Biochemist: How does a nanobody grip a surface that mixes exposed aromatic and aliphatic side chains with charges of both signs? That is the problem on this response regulator receiver domain-containing protein from Epilithonimonas.

Target: MSKKAILIFDINPSFRELLEVIFLESAYRVVLSDSSQDAVQQIDFHRPYVVLINTWLSGDNAFKIMHHIRQDLYFNNIPVILLGTNFNLAAIKNEVGADDYILQPLDIDELEYKMDRYSYEITI

Starting nanobody: QVQLVESGGGSVQAGGSLRLSCAASGKISGIFARGWFRQAPGKEREGVAALIIYRRDTYYADSVKGRFTVSLDNAKNTVYLQMNSLKPEDTALYYCAAATKRTREILPLEEYDYWGQGTQVTVSA

This is the structural model for those sequences.
Amino acid sequence: MSKKAILIFDINPSFRELLEVIFLESAYRVVLSDSSQDAVQQIDFHRPYVVLINTWLSGDNAFKIMHHIRQDLYFNNIPVILLGTNFNLAAIKNEVGADDYILQPLDIDELEYKMDRYSYEITI
Amino acid sequence: QVQLVESGGGSVQAGGSLRLSCAASGKISGIFARGWFRQAPGKEREGVAALIIYRRDTYYADSVKGRFTVSLDNAKNTVYLQMNSLKPEDTALYYCAAATKRTREILPLEEYDYWGQGTQVTVSA
């Protein structure tokens, strides 16, 4: 079976290394991007099942990416999970229109559970 | 509100092909899935094929697998149903539909919020 693509917007190199190890033998193929530019084009290229956005990049980073995604006629319904350390992350999730959030420090079981929740197979 | 308009129906002999079109207009930015349904006289409406917009995954009823293909043209906001190797049993009024919420099952009628008017397909022996 081909792996399910997960696209992550994050600039932290240590996080990239951690995720590559965690998902090496999983059902997921993790793609990391350190740029919010042309987010919809990156989504179109990688065709991810779920998008993760780390709110550490800048104050407006998550809003910009979410705005472009939710305005896109094609990808506006893609599941999005926010990552971050901000105590207000639940409120930020609601404000930007993300589907879920995960507080850091990262709980690997929570991450896998939520990725599975949004990457389920659709039946007829 | 979403408006859906089917076209491309008609009459063909068994073994023939038709391509149906479903143009969408209005507030289309919330659509999760586009589906095709059909209703033969005296029968209940049934799901035929569907497409998940953001992944372009396609799904087919067993009765049409290998003969029908659904596709999407983003530039025209139009979904197509290519129907090949048509049989008299495929005679029906064909409807396109749009679903605005994620779902685990894609061919049940109740998952779809918006419907077109239908286009007739008639396949003669």

Structural biologist: The site is mostly loops, including the target's C-terminal tail. Every structure and binding effect here is computed, not measured. Numbering runs sequentially along each chain, without an antibody scheme. Mutations are always in the nanobody, and the best design so far serves as the template.

Biochemist: The first trial pairs Arg102→Met with Glu105→Tyr in CDR3. Arg102 forms a salt bridge with target Asp99 and hydrogen-bonds to the Asn77 backbone; Glu105 only grazes the tail.

Structural biologist: Predicted binding is reduced, and no reliable pose emerges. Methionine cannot form that salt bridge, though either mutation could be responsible.

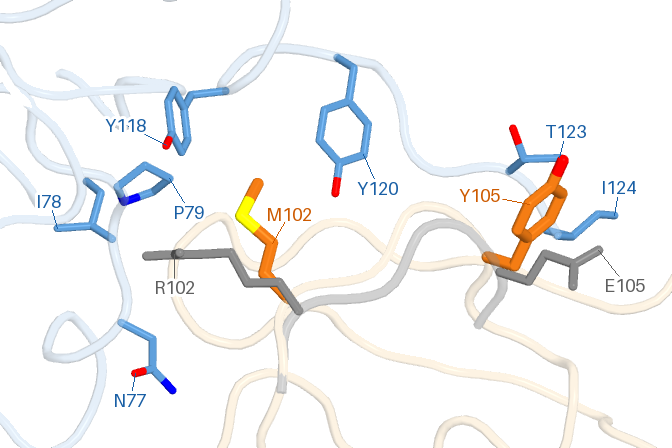
Arg102→Met and Glu105→Tyr near target Asn77, Pro79 and Thr123, with old side chains gray, new ones orange and target residues blue. Only one of the repeated predictions is pictured each time, with dashes for its possible hydrogen bonds; the text goes by what most predictions agree on, which may be fewer bonds.

Biochemist: What about Tyr54→Phe with Asp57→Ile in CDR2? Tyr54 lies against target Phe75, Ile78 and Pro79, while Asp57 hardly reaches Tyr49.

Structural biologist: That comes out far behind in the prediction, with no dependable placement. Phenylalanine keeps the ring, so the missing hydroxyl may matter, or else the lost aspartate.

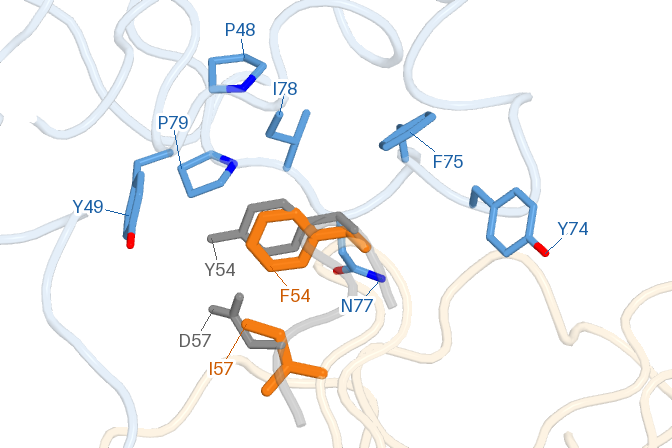
Tyr54→Phe and Asp57→Ile with target Tyr49, Phe75 and Pro79.

Biochemist: And Tyr54→Leu with Leu107→Val, where CDR3's Leu107 rests on target Ile124?

Structural biologist: Predicted binding falls sharply, and the pose is uncertain. Both replacements are smaller and may leave hydrophobic surface uncovered.

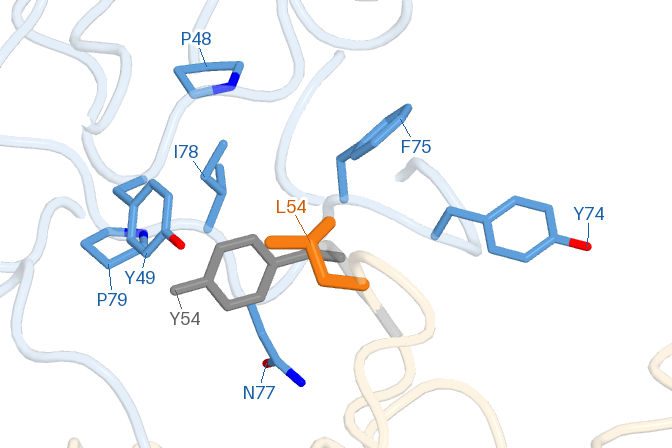
Tyr54→Leu beside target Phe75, Ile78 and Pro79.

Biochemist: Next is Arg56→Pro with Arg102→Phe. CDR2's Arg56 hydrogen-bonds to target Tyr74 and lies against Arg47, a like charge; Arg102 pairs with Asp99.

Structural biologist: This falls far behind in the prediction, without a credible complex. Any relief from repulsion is probably outweighed by lost polar contacts or by proline constraining the loop.

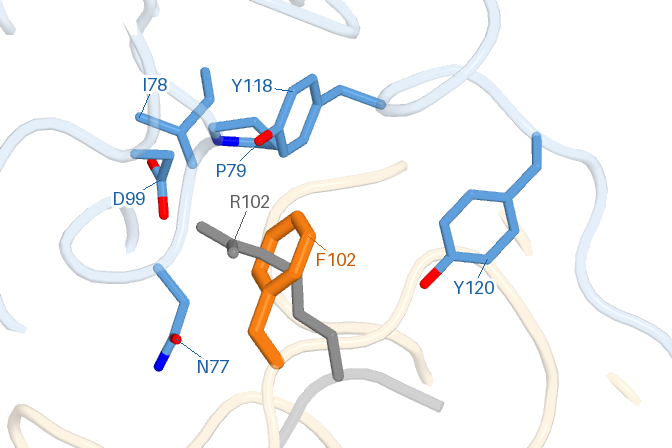
Arg102→Phe overlaid on the template's pose near target Asn77 and Asp99.

Biochemist: Suppose Tyr54→Leu accompanies Tyr59→His? These CDR2 tyrosines cover the target's Phe75 patch and its Ile122 and Ile124, respectively.

Structural biologist: Predicted binding is greatly reduced, with no settled pose. Histidine is smaller and more polar, plausibly a poorer partner for isoleucines, but Tyr54 is lost too.

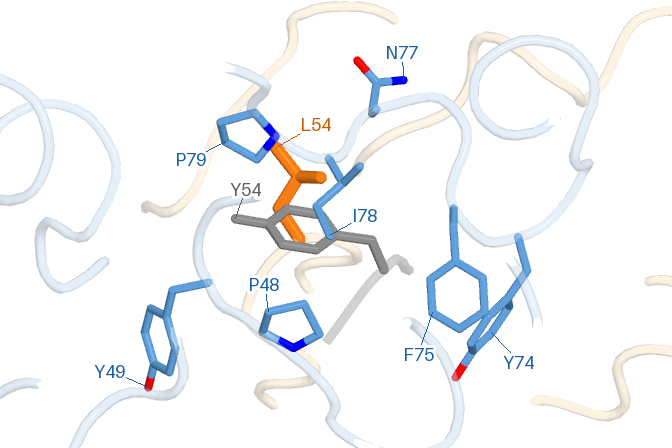
Tyr54→Leu overlaid on the template's pose near target Phe75 and Pro79.

Biochemist: How about Gly30→Asn with Arg102→Tyr? Both original residues hydrogen-bond to target Asn77, Gly30 through its CDR1 backbone.

Structural biologist: The pair lands far behind in the prediction and cannot be placed confidently. Glycine may permit a backbone shape that asparagine disfavors, and tyrosine lacks arginine's charge.

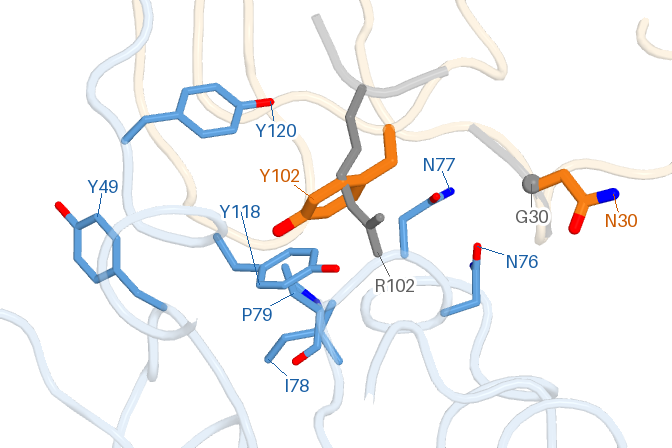
Gly30→Asn and Arg102→Tyr overlaid on the template's pose near target Asn76, Asn77 and Pro79.

Biochemist: Then comes Ser29→Leu with Leu109→Phe. In CDR1, Ser29's backbone hydrogen-bonds to target Asn76; Leu109, in CDR3, has no persistent contact.

Structural biologist: Predicted binding is improved, and this becomes the template. Leu29 nestles against target Leu73 and Asn76, while Phe109 stays clear. The nanobody's Phe32 shifts from target Ile122 to Tyr120, and CDR2 gains hydrogen bonds as CDR3 loses some to Thr123. Leucine's added packing is the likeliest benefit, though it is not tested alone.

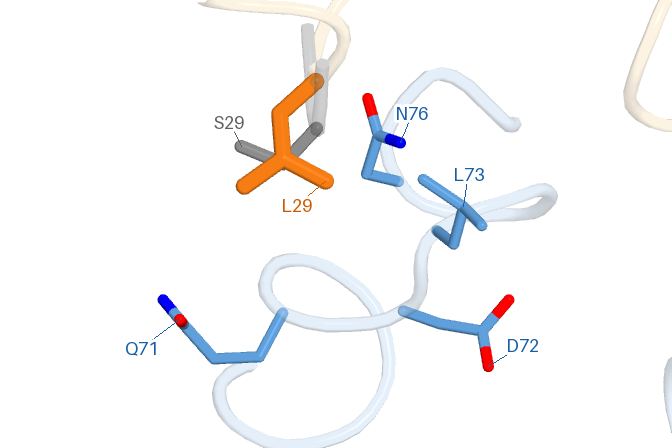
Ser29→Leu beside target Leu73 and Asn76.

Biochemist: From there, Gly30→Ser with Tyr54→Ile? Gly30 now bonds to target Asn76 and Asn77, and Tyr54 adds a hydrogen bond to the Tyr49 backbone to its packing.

Structural biologist: A large drop in predicted binding follows, with no trustworthy pose. Isoleucine offers neither ring nor hydroxyl, and serine may crowd the loop.

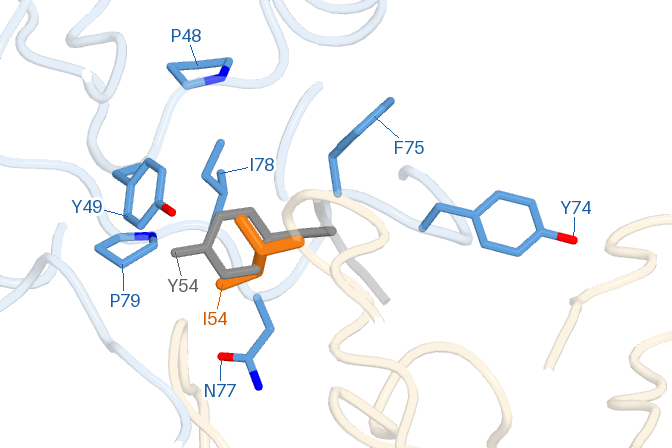
Tyr54→Ile overlaid on the template's pose near target Tyr49, Phe75 and Pro79.

Biochemist: What of Leu29→Trp with Gly30→Asn, where the template meets target Leu73, Asn76 and Asn77?

Structural biologist: It comes out far behind in the prediction, its placement unresolved. Tryptophan may be too bulky, or losing glycine may be enough.

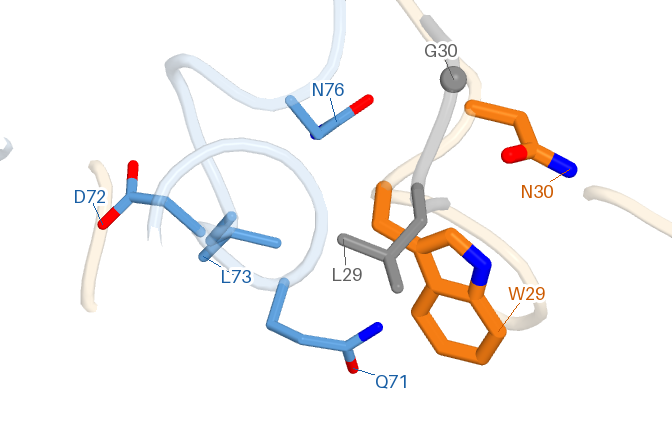
Leu29→Trp and Gly30→Asn overlaid on the template's pose near target Leu73 and Asn76.

Biochemist: And Glu105→Arg alone? The glutamate only brushes target Glu121 and Thr123.

Structural biologist: This comes out ahead in the prediction and is carried forward. Arg105 lies along target Asp116 and Arg117, forms a salt bridge with Asp116, and pairs its backbone with Glu121's. Its reach and reversed charge apparently outweigh nearby target Lys4 and the loss of nanobody Ile28's contact with Leu73.

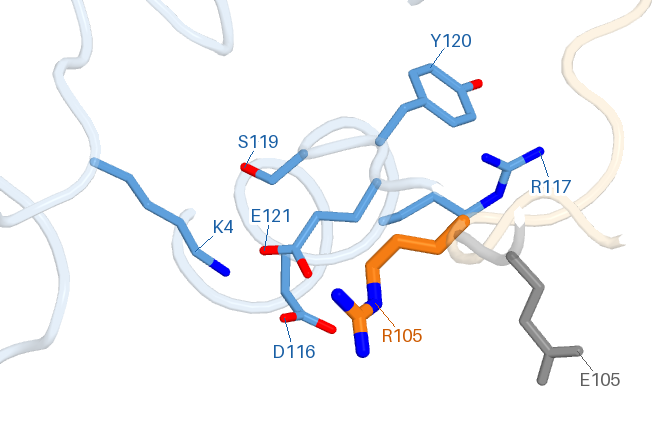
Glu105→Arg, with the old binder overlaid on the new pose, near target Lys4, Asp116, Arg117 and Glu121.

Biochemist: Next, Leu51→Ser in CDR2 with Arg104→His in CDR3. The old residues merely skim target Ile122 and Tyr120, respectively.

Structural biologist: Predicted binding improves, so both join the template. The new residues remain just as peripheral, and framework Leu72 leaves target Tyr74. The contacts do not explain the gain.

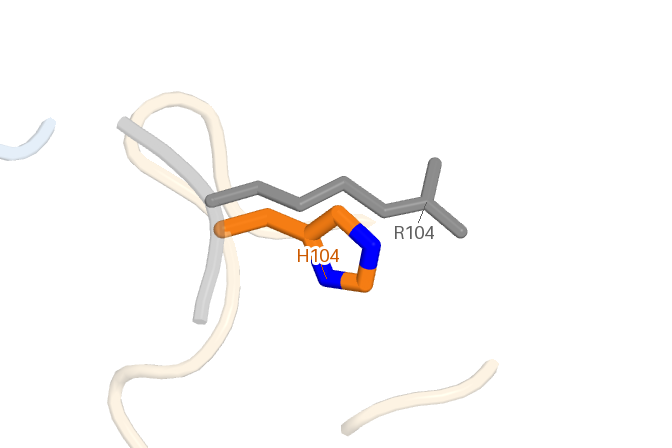
Arg104→His, with no target residue close enough to be drawn.

Biochemist: How does Phe32→Ala with Ile53→Thr fare? CDR1's Phe32 rests on target Tyr120, and CDR2's Ile53 on Tyr74.

Structural biologist: Predicted binding is much reduced. Ala32 touches target Asn77 instead, and Thr53 scarcely reaches Tyr74. Both tyrosines lose a hydrophobic partner, which probably accounts for it.

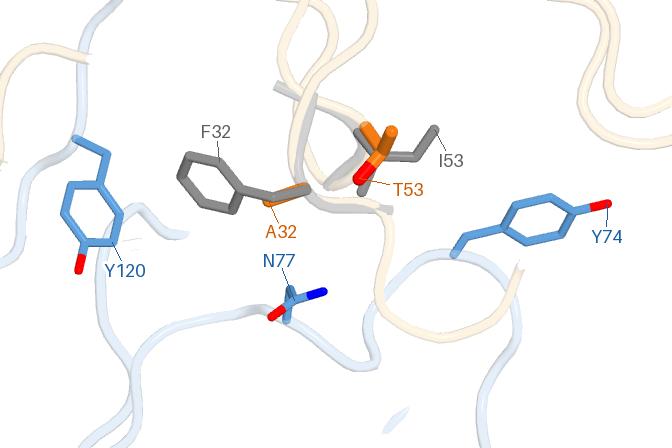
Phe32→Ala and Ile53→Thr with target Tyr74, Asn77 and Tyr120.

Biochemist: And Arg102→Tyr by itself? The arginine now engages target Tyr120 as well as Asn77 and Asp99.

Structural biologist: It falls far behind in the prediction, with no convincing pose. Here the loss belongs to one mutation. Methionine, phenylalanine and tyrosine all lack the charge to pair with Asp99, which suggests a shared cause.

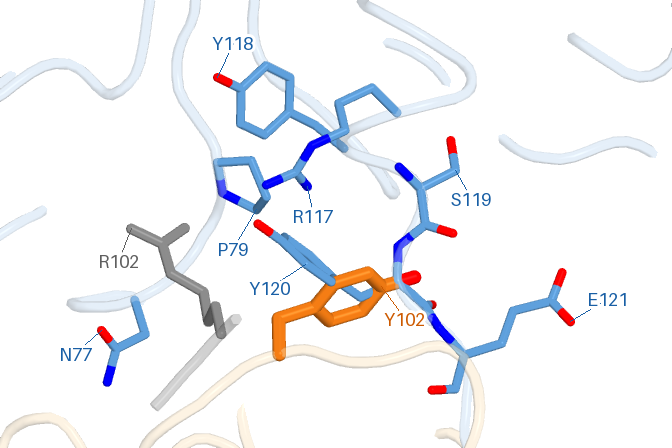
Arg102→Tyr overlaid on the template's pose near target Asn77, Pro79 and Tyr120.

Biochemist: What about His104→Tyr with Ile106→Asn in CDR3? His104 just grazes target Tyr120, and Ile106 sits against Thr123.

Structural biologist: Predicted binding drops steeply. Tyr104 gains contacts with target Tyr118 and Tyr120, and Asn106 hydrogen-bonds to Thr123. However, nanobody Ala50 and Ile52 lose tail contacts, and Arg102's backbone releases Tyr120. The new contacts may come at the expense of better ones.

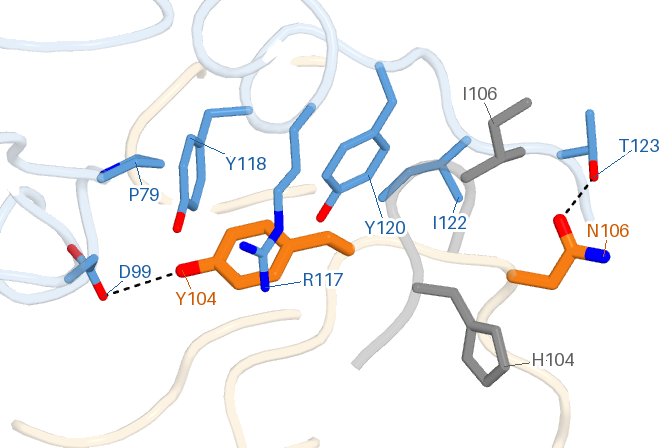
His104→Tyr and Ile106→Asn with target Tyr118, Tyr120 and Thr123.

Biochemist: And Ala50→Leu with Arg56→Lys in CDR2? Ala50 touches target Ile122, and Arg56 lies against Arg47.

Structural biologist: The prediction puts it far behind, and the template stays. Leu50 also reaches target Ile124, and Lys56 forms a salt bridge with Asp44. Yet nanobody Leu29 leaves target Leu73, Ile52 leaves Glu121, and Arg55 loses its bond to the Tyr120 backbone. Leucine's bulk might displace the tail, but the two effects cannot be separated.

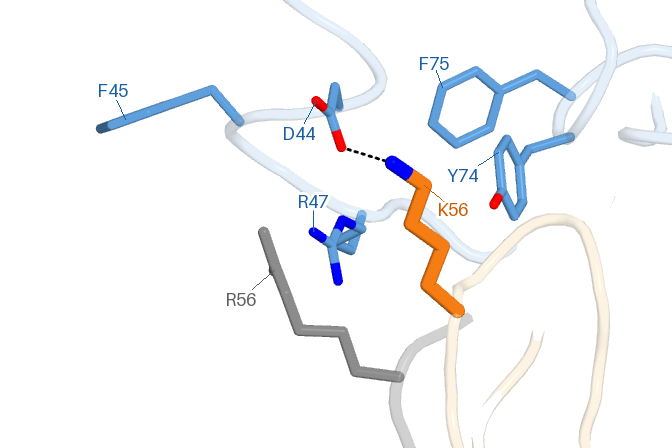
Arg56→Lys with target Asp44, Arg47, Tyr74 and Phe75.

Biochemist: Which design is best overall?

Structural biologist: The one carrying Ser29→Leu, Leu51→Ser, Arg104→His, Glu105→Arg and Leu109→Phe. It comes out far ahead of the start in the prediction, with a confidently modelled interface.

Final nanobody: QVQLVESGGGSVQAGGSLRLSCAASGKILGIFARGWFRQAPGKEREGVAASIIYRRDTYYADSVKGRFTVSLDNAKNTVYLQMNSLKPEDTALYYCAAATKRTHRILPFEEYDYWGQGTQVTVSA

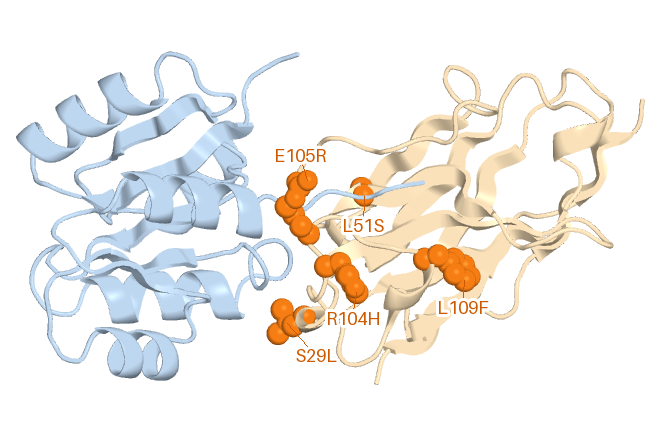
The final complex, with the target pale blue, the nanobody pale orange and side chains that differ from the start as orange spheres.

Biochemist: So what does this target want?

Structural biologist: The predictions favor arginine at nanobody position 102, facing target Asp99 and Asn77, and at 105, along Arg117 with its backbone paired to Glu121. Arg105's salt bridge to Asp116 is absent from the final model, so it may be dispensable.

Evidence elsewhere comes from paired mutations. It favors hydrophobic cover: Leu29 on target Leu73, Phe32 on Tyr120, Ile53 on Tyr74, Tyr54 on Phe75, Ile78 and Pro79, and Tyr59, Ile106 and Leu107 along the tail, with Gly30 and Ala50 staying small. The predictions argue against removing Arg102's charge, replacing Tyr54 or Gly30, shrinking the hydrophobic side chains, or adding contacts that displace existing ones.